# An antibody Fv against a bacterial DUF2442 domain-containing protein

The binder covers a face of the target built from strands and edged by loops, one of them the C-terminal tail. The target is a bacterial DUF2442 domain-containing protein, and the binder is an antibody Fv.

Target sequence: MLHLIDAKYVSDYRIWVSFDDGSDGVVNLSNLLKGPIFEPLKEFDQFKAFTVDPELETVVWSNGADLAPEFLKAHLEPNH

Starting design: VH: QVQLQESGAEVMKPGASVKISCKATGYTFTNYKMEWVKQRPGHGLEWIGEIKPKDGSTYYNEKFKGKATFTADTSSNTAYMQLSSLTSEDSAVYYCARGWSLFDYWGQGTTLTVSS VL: DIELTQSPATLSVTPGDSVSLSCRASQSVDVYLHWYQQKSHESPRLLIKYLVLSESGIPSRFSGSGSGTDFTLSINSVETEDFGMYFCQQVYDKTRTFGGGTKLEIK

Here is the predicted structure of the unmutated complex.
Amino acid sequence: MLHLIDAKYVSDYRIWVSFDDGSDGVVNLSNLLKGPIFEPLKEFDQFKAFTVDPELETVVWSNGADLAPEFLKAHLEPNH
Amino acid sequence: QVQLQESGAEVMKPGASVKISCKATGYTFTNYKMEWVKQRPGHGLEWIGEIKPKDGSTYYNEKFKGKATFTADTSSNTAYMQLSSLTSEDSAVYYCARGWSLFDYWGQGTTLTVSS
Amino acid sequence: DIELTQSPATLSVTPGDSVSLSCRASQSVDVYLHWYQQKSHESPRLLIKYLVLSESGIPSRFSGSGSGTDFTLSINSVETEDFGMYFCQQVYDKTRTFGGGTKLEIK
């Protein structure tokens, strides 16, 4: 099972993530924040306020939104 | 606690081959790529390439194809770089580094001197 | 290959000065730019990753900025332990490349 180790805000709606399989990268969430629970996160101050929940081992926001590690990994920006 | 321990310094003659080892401790060896970097005075840092210990797949900087060969031994958590057909241009310090896109932990470096 | 040009080659300062080290890429590398420090007789150490993110344990006086092709490592109030070499690295391309380095030296 994939687990998130760390996540940090980079710029815009982009976060850096690292996983327990040794991979890391940047995810651009600008077109992936869909639905009522994610709409408030379009405000940058709210978007930046995510944490890595140590029990869920994923990205969470205080309003209850979260993003699964597998989802984050599937949306890593590709190398060019 | 992550540590990469490289083999000791080498003095070699032109035309020979050398094998540098990099032993990993403190993390799951098969979860990360191992990167190799060359450093010469006046040439800075040059990326040689990488190996994925999990499946043995490699990717080489075109400049080093035919010069460097990577292997990994998952039973001993050790990566290896072999350099062939040595010339004076191969005299350098060689680093292993734990990677994917981040080279977050580095070995202490192996000094290779190639002289006649 | 993507070339990274660092300037100046050498930067002589006194402790307490604030400095900026430049890295210019031959094409856009987006945010895929890292900075390493290498002190005399040591291996490189990752300082700043993905343009702006400090690695764990790095003093707050180090910061990264820039965009696309122009990047800056800033050191506010240089301390004596900061003298050494600084390298930028791009990982936008599969063939990783490093800049030629900037030597930060006393005086």

Numbering is sequential along each chain, with no antibody scheme applied. Binder residues are marked VH or VL, and all others belong to the target. The strands present Val10, Trp16 and Val26 among the charged Lys8, Arg14 and Asp24. Asp20 and Asp21 form part of one loop, and Glu77, Asn79 and His80 lie in the tail.

Every complex described here is a computer model, and every outcome is a prediction drawn from it, not a measurement. Each trial is compared with the baseline, the best design up to that point.

## The strand face and its margins

Trial 1 changes VL Asp30 to Glu and VL Tyr50 to Gln, and the predicted effect is strongly negative. In the baseline, VL Asp30 of CDR-L1 forms a salt bridge with target Arg14, while VL Tyr50 of CDR-L2 lies against Trp16 and Val26 and hydrogen-bonds to Asp24. The variant cannot be placed reliably. Glu preserves the charge whereas Gln gives up the aromatic ring, so the latter is the likelier cause, though neither is isolated.

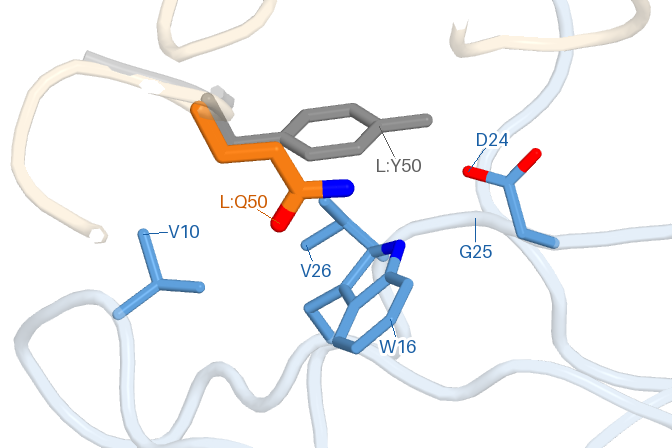
VL Tyr50 to Gln, overlaid on the baseline pose near Trp16, Asp24 and Val26, with the old side chain gray, the new one orange and target residues blue. The close-ups each come from a single predicted structure, whose polar contacts are dashed; the text goes by what most predictions agree on, which may be fewer bonds.

Trial 2 changes VH Tyr32 to Lys and VL Tyr92 to Arg, which is predicted to be tolerated, with no clear gain. VH Lys32 in CDR-H1 keeps the contact with Gly22 and adds a hydrogen bond to its backbone, while VH Trp100 loses its hold on that residue. In CDR-L3, VL Arg92 only grazes His80, where Tyr made packing and backbone contacts, but VL Arg96 now bonds to the His80 backbone. Gains and losses appear to cancel, and the baseline stands.

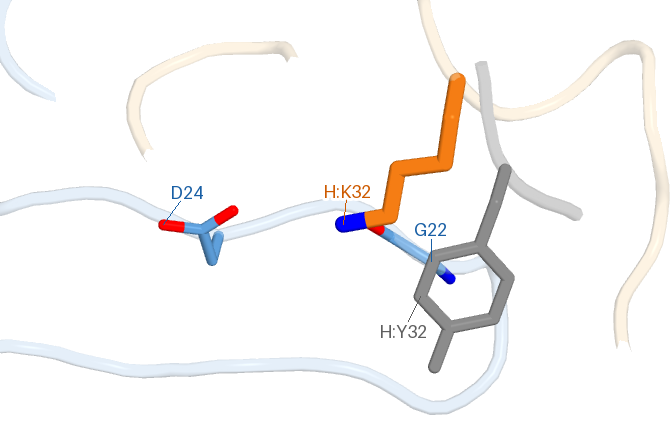
VH Tyr32 to Lys, with target Gly22 and Asp24.

In trial 3, VL Tyr32 becomes Val and VL Leu53 becomes Val, and the design is far inferior by the score. VL Tyr32 had hydrogen-bonded to Glu77, and VL Leu53, in CDR-L2, had rested on Lys8 and Trp16. No dependable pose emerges. Val has no hydroxyl and is shorter than either residue, so both contacts may suffer.

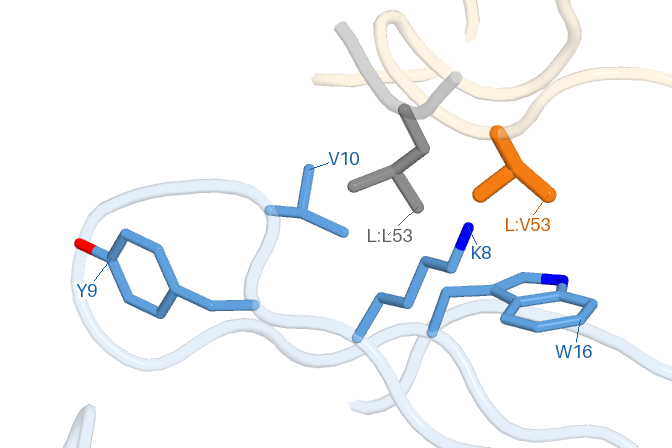
VL Leu53 to Val, with target Lys8, Val10 and Trp16.

Trial 4 changes only VL Leu53 to Arg, and this is predicted to be severely damaging. The variant has no trustworthy pose, but the old contacts suggest a reason. Leu offers a compact nonpolar surface to Trp16 and Lys8, whereas Arg would bring a long, positive side chain next to that lysine.

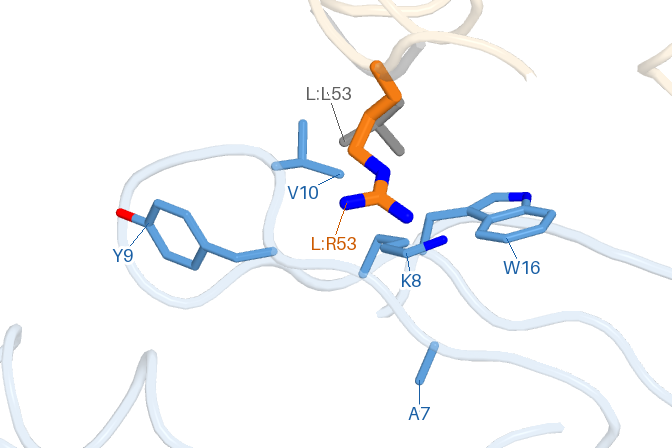
VL Leu53 to Arg, overlaid on the baseline pose near target Lys8 and Trp16.

With VL Val31 to Ile and VL Tyr50 to Arg, trial 5 is predicted to bind much more weakly. VL Val31 had fitted against Val10 and Arg14, where Ile adds bulk. Arg could in principle pair with Asp24, but is probably a poor substitute for a ring covering Trp16 and Val26. The placement is too uncertain to check either idea.

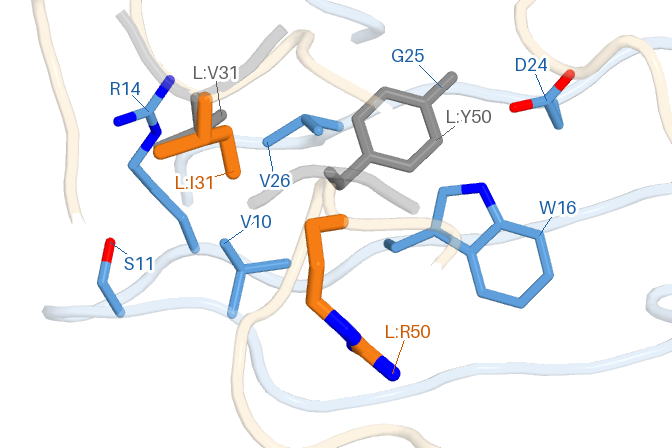
VL Tyr50 to Arg and VL Val31 to Ile, overlaid on the baseline pose near target Val10, Arg14, Trp16 and Asp24.

## CDR-H3 and the surroundings of Asp24

Trial 6 changes VH Ser101 to Asn, and the modelled interface improves. Ser hydrogen-bonded to Asp24, and Asn bonds to the backbone of that residue. The longer amide side chain, able both to donate and to accept hydrogen bonds, may suit the exposed strand better. This change enters the baseline.

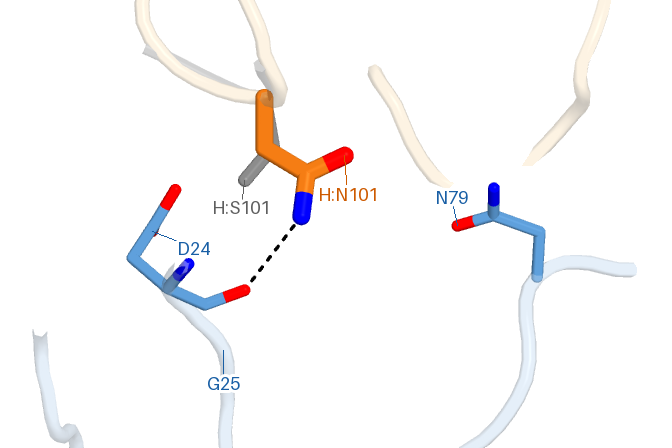
VH Ser101 to Asn, with target Asp24, Gly25 and Asn79.

Trial 7 combines VH Leu102 to Ile with VL Leu53 to Arg, and the predicted effect is strongly negative. VH Leu102 had lain against Asp24, and VL Leu53 against Lys8 and Trp16, but the variant finds no reliable position. Since VL Arg53 had a similar effect alone, little can be concluded about the Ile.

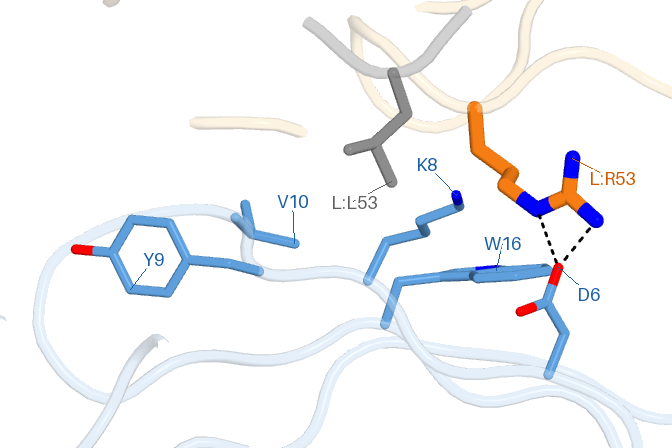
VL Leu53 to Arg, with target Lys8, Tyr9 and Trp16.

Trial 8, VH Leu102 to Phe with VL Tyr50 to Lys, is far inferior by the score. Both original residues contact Asp24, so the changes disturb the same area, and the resulting pose is uncertain. Phe may crowd it, while Lys removes the ring that met Trp16 and Val26.

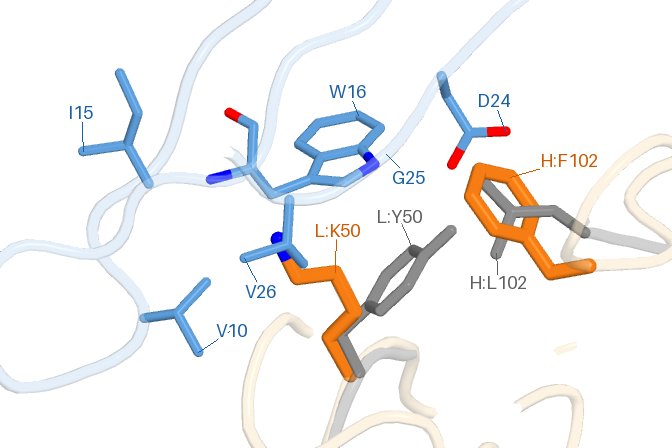
VL Tyr50 to Lys and VH Leu102 to Phe, overlaid on the baseline pose near target Trp16, Asp24 and Val26.

Trial 9 changes VH Leu102 to Gly and VL Tyr32 to His, and the modelled interface deteriorates sharply. Gly has no side chain to lay against Asp24. VL His32 keeps the hydrogen bond to Glu77 and packs against it, but loses the Val26 contact that Tyr makes in this baseline. New contacts from VL Val91 and VL Lys94 to Asn79 apparently do not make up for the lost packing on the strands.

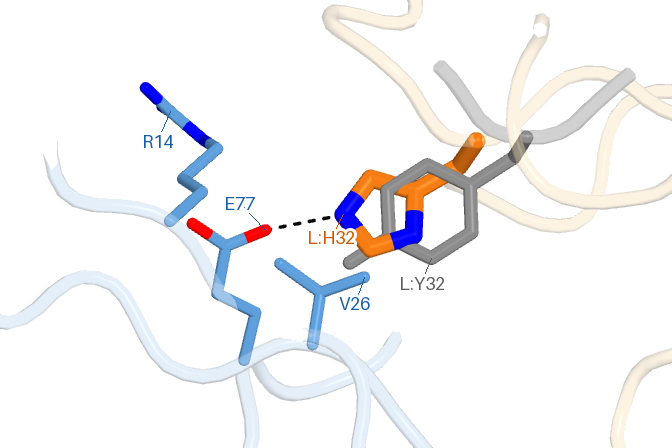
VL Tyr32 to His, with target Arg14, Val26 and Glu77.

In trial 10, VH Trp100 becomes Asn and VH Leu102 becomes Ile, a pair predicted to be advantageous. VH Trp100 had touched Ser23, and Asn makes no lasting target contact. VH Ile102 reaches Trp16 as well as Asp24, whereas Leu in this baseline meets only Asp24. A better fit of the branched side chain is plausible, but removing the bulky Trp could also contribute. Both changes are carried forward.

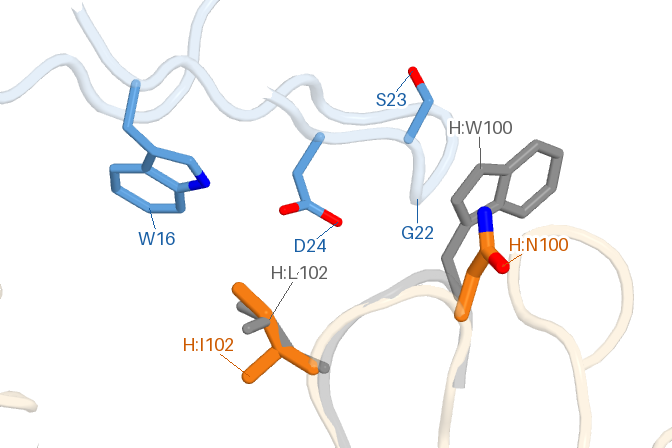
VH Trp100 to Asn and VH Leu102 to Ile, with target Trp16, Ser23 and Asp24.

Trial 11 changes VH Ile102 to Arg and VL Tyr50 to His, and is predicted to bind more weakly. VH Arg102 stays against Trp16 and forms a salt bridge with Asp24. VL His50 preserves the packing on Trp16 and Val26 but loses the hydrogen bond to Asp24. The new charge pair may not repay that loss and the cost of partly burying an Arg.

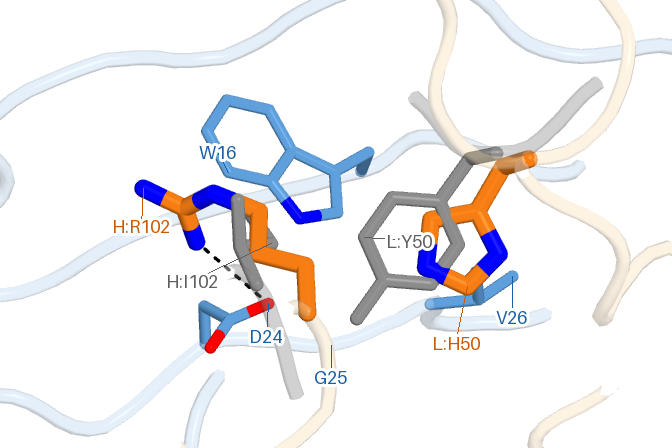
VL Tyr50 to His and VH Ile102 to Arg, with target Trp16, Asp24 and Val26.

## The target's loops and tail

Trial 12 changes VL Tyr32 to Asp and VL Tyr92 to Val, which is predicted to be severely damaging. VL Tyr32 had linked Val26 and Glu77, and VL Tyr92 had packed against and hydrogen-bonded to His80. The replacements merely brush Asn79. Both are probably too short to hold the tail, and Asp also brings a negative charge toward Glu77.

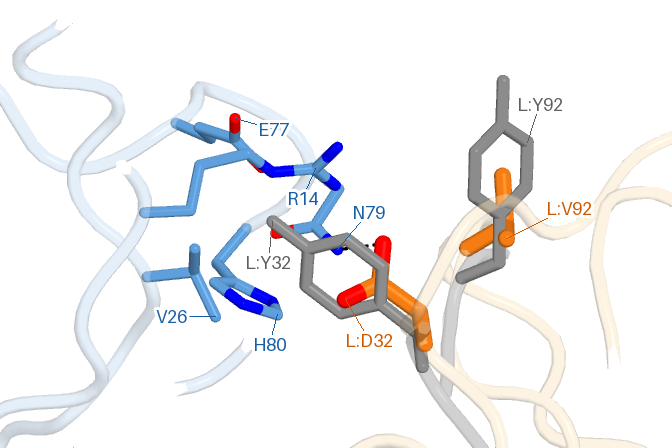
VL Tyr32 to Asp and VL Tyr92 to Val, with target Val26, Glu77, Asn79 and His80.

Trial 13, VL Asp30 to Gln with VL Tyr32 to Arg, is inferior by the score. The neutral Gln removes a like-charge encounter with Glu77, but also the salt bridge to Arg14. VL Arg32 packs against Glu77 and hydrogen-bonds to Asn79 and the backbone of Glu77 and Pro78, while the Val26 contact passes to VL Val31. These additional bonds to the tail seem not to offset the lost salt bridge and ring.

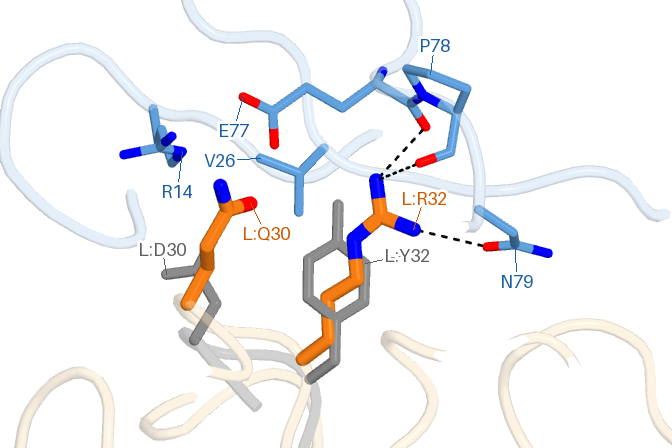
VL Tyr32 to Arg and VL Asp30 to Gln, with target Arg14, Glu77, Pro78 and Asn79.

For trial 14, VH Asn31 becomes Asp and VL Lys49 becomes Ile, and the predicted effect is strongly negative. VH Asn31 in CDR-H1 had bonded to the Asp20 backbone and lain against Asp21, which the new Asp scarcely reaches. Losing the amide donor and adding a negative charge beside this acidic loop is a likely cause. In the framework, VL Ile49 still meets Trp16 as Lys did, though it may share responsibility.

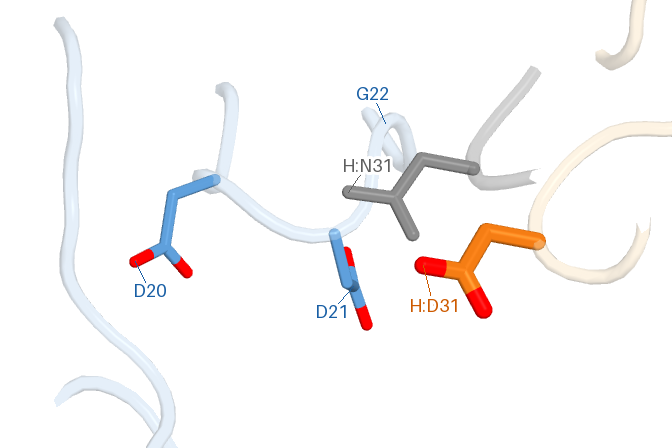
VH Asn31 to Asp, with target Asp20, Asp21 and Gly22.

## The VL loops

Trial 15 changes VL Val31 to Ala and VL Tyr50 to Asp, and is predicted to bind much more weakly. The model gives no settled pose. Ala would offer less surface to Val10 and Arg14, and Asp would replace the ring over Trp16 and Val26 with a carboxylate close to target Asp24.

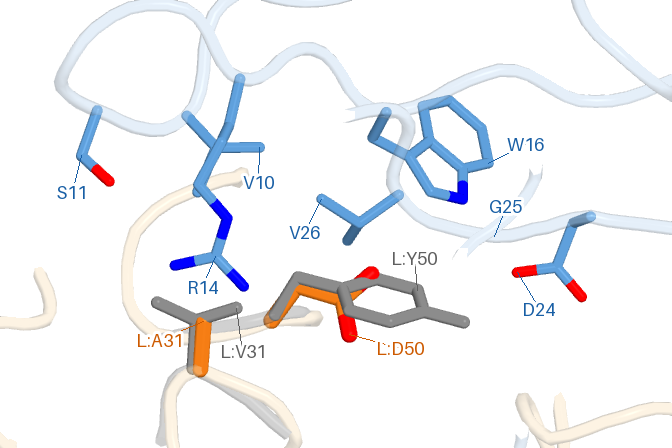
VL Tyr50 to Asp and VL Val31 to Ala, overlaid on the baseline pose near target Val10, Arg14, Trp16 and Asp24.

With VL Tyr32 to Ser and VL Tyr50 to Trp in trial 16, the modelled interface deteriorates markedly. VL Trp50 keeps the contacts of Tyr and adds Gly25, but VL Ser32 loses both Val26 and Glu77. VH Asn101 trades its bond to the Asp24 backbone for one to Asn79, which the VL Val91 backbone also engages. The missing ring at VL 32 may be the problem, or the larger Trp may shift its neighbours.

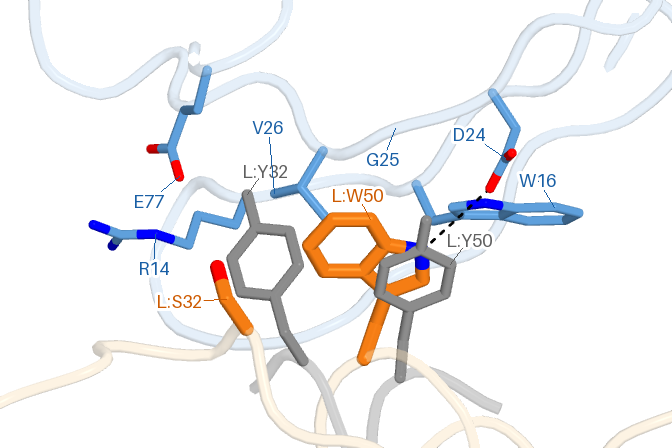
VL Tyr50 to Trp and VL Tyr32 to Ser, with target Trp16, Asp24, Val26 and Glu77.

Trial 17 returns VH Ile102 to Leu and changes VL Asp30 to Glu, which is predicted to be damaging. Leu keeps Asp24 but loses Trp16. Glu retains both the salt bridge with Arg14 and the proximity to Glu77. The result is consistent with a preference for Ile at VH 102, although the longer acid may carry its own cost.

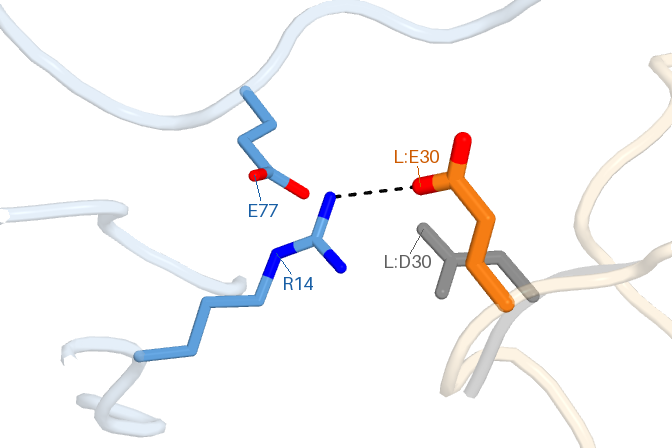
VL Asp30 to Glu, with target Arg14 and Glu77.

Trial 18 changes VL Val91 to Ile and VL Asp93 to Ser, and the design is superior by the score. In CDR-L3, position 91 has no persistent target contact before or after, and position 93 only skims His80. The contacts do not explain the gain, which might reflect loop shape or reduced negative charge. Both changes are kept.

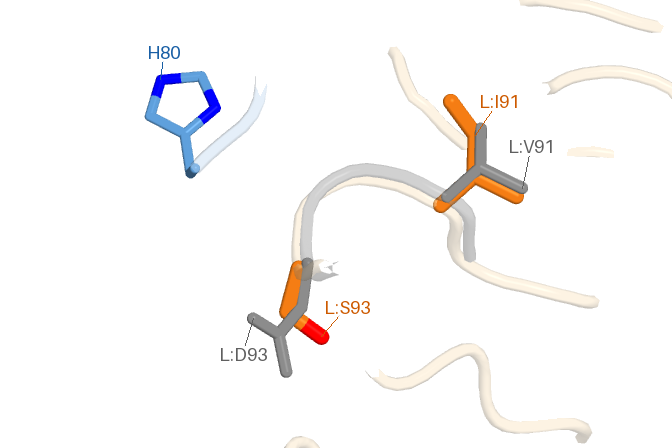
VL Asp93 to Ser and VL Val91 to Ile, with target His80.

## The resulting complex

The best design is that of trial 18, carrying VH Asn100, Asn101 and Ile102 with VL Ile91 and Ser93. It is far superior to the start by the score, and its interface is predicted with confidence.

Final design: VH: QVQLQESGAEVMKPGASVKISCKATGYTFTNYKMEWVKQRPGHGLEWIGEIKPKDGSTYYNEKFKGKATFTADTSSNTAYMQLSSLTSEDSAVYYCARGNNIFDYWGQGTTLTVSS VL: DIELTQSPATLSVTPGDSVSLSCRASQSVDVYLHWYQQKSHESPRLLIKYLVLSESGIPSRFSGSGSGTDFTLSINSVETEDFGMYFCQQIYSKTRTFGGGTKLEIK

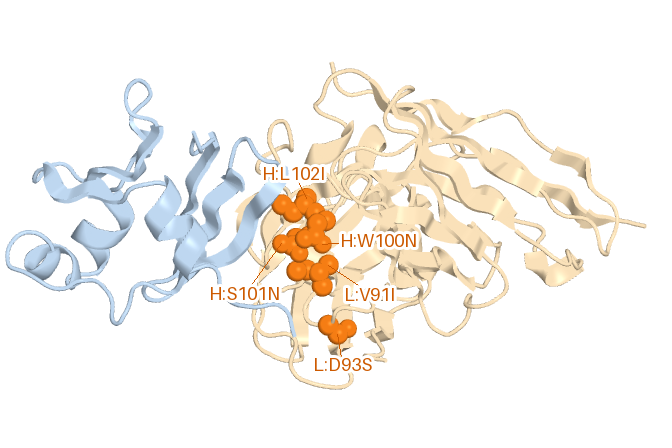
The final complex, with the target pale blue, the binder pale orange and side chains that differ from the start as orange spheres.

## What this target wants from a binder

The predictions favor nonpolar cover on the strands, bordered by well-matched polar groups. VL Tyr50 spans Trp16 and Val26 and bonds to Asp24, supported by VL Leu53 and Lys49 at Trp16 and by VL Val31 at Val10 and Arg14. Every variant replacing VL Tyr50 fares worse, although each includes another change.

At Asp24, the models favor an amide at VH 101, which in the final design bonds to both backbone and side chain. They also favor Ile at VH 102, alongside Asn at VH 100, though its Trp16 contact does not persist in the final model. Around the rim, the preferred groups are Asp at VL 30 for Arg14, Tyr at VL 32 for Glu77, and a neutral donor at VH 31 for the Asp20 loop. The Gly22 and His80 contacts appear more adaptable, and VL Ile91 with Ser93 is favored for reasons that remain unclear.

The clearest change to avoid is Arg at VL 53, beside Lys8. Paired changes also argue against new acids facing Asp20, Asp24 or Glu77, against shrinking the side chains that cover the strands, and against giving up existing packing or the Arg14 salt bridge for new polar contacts.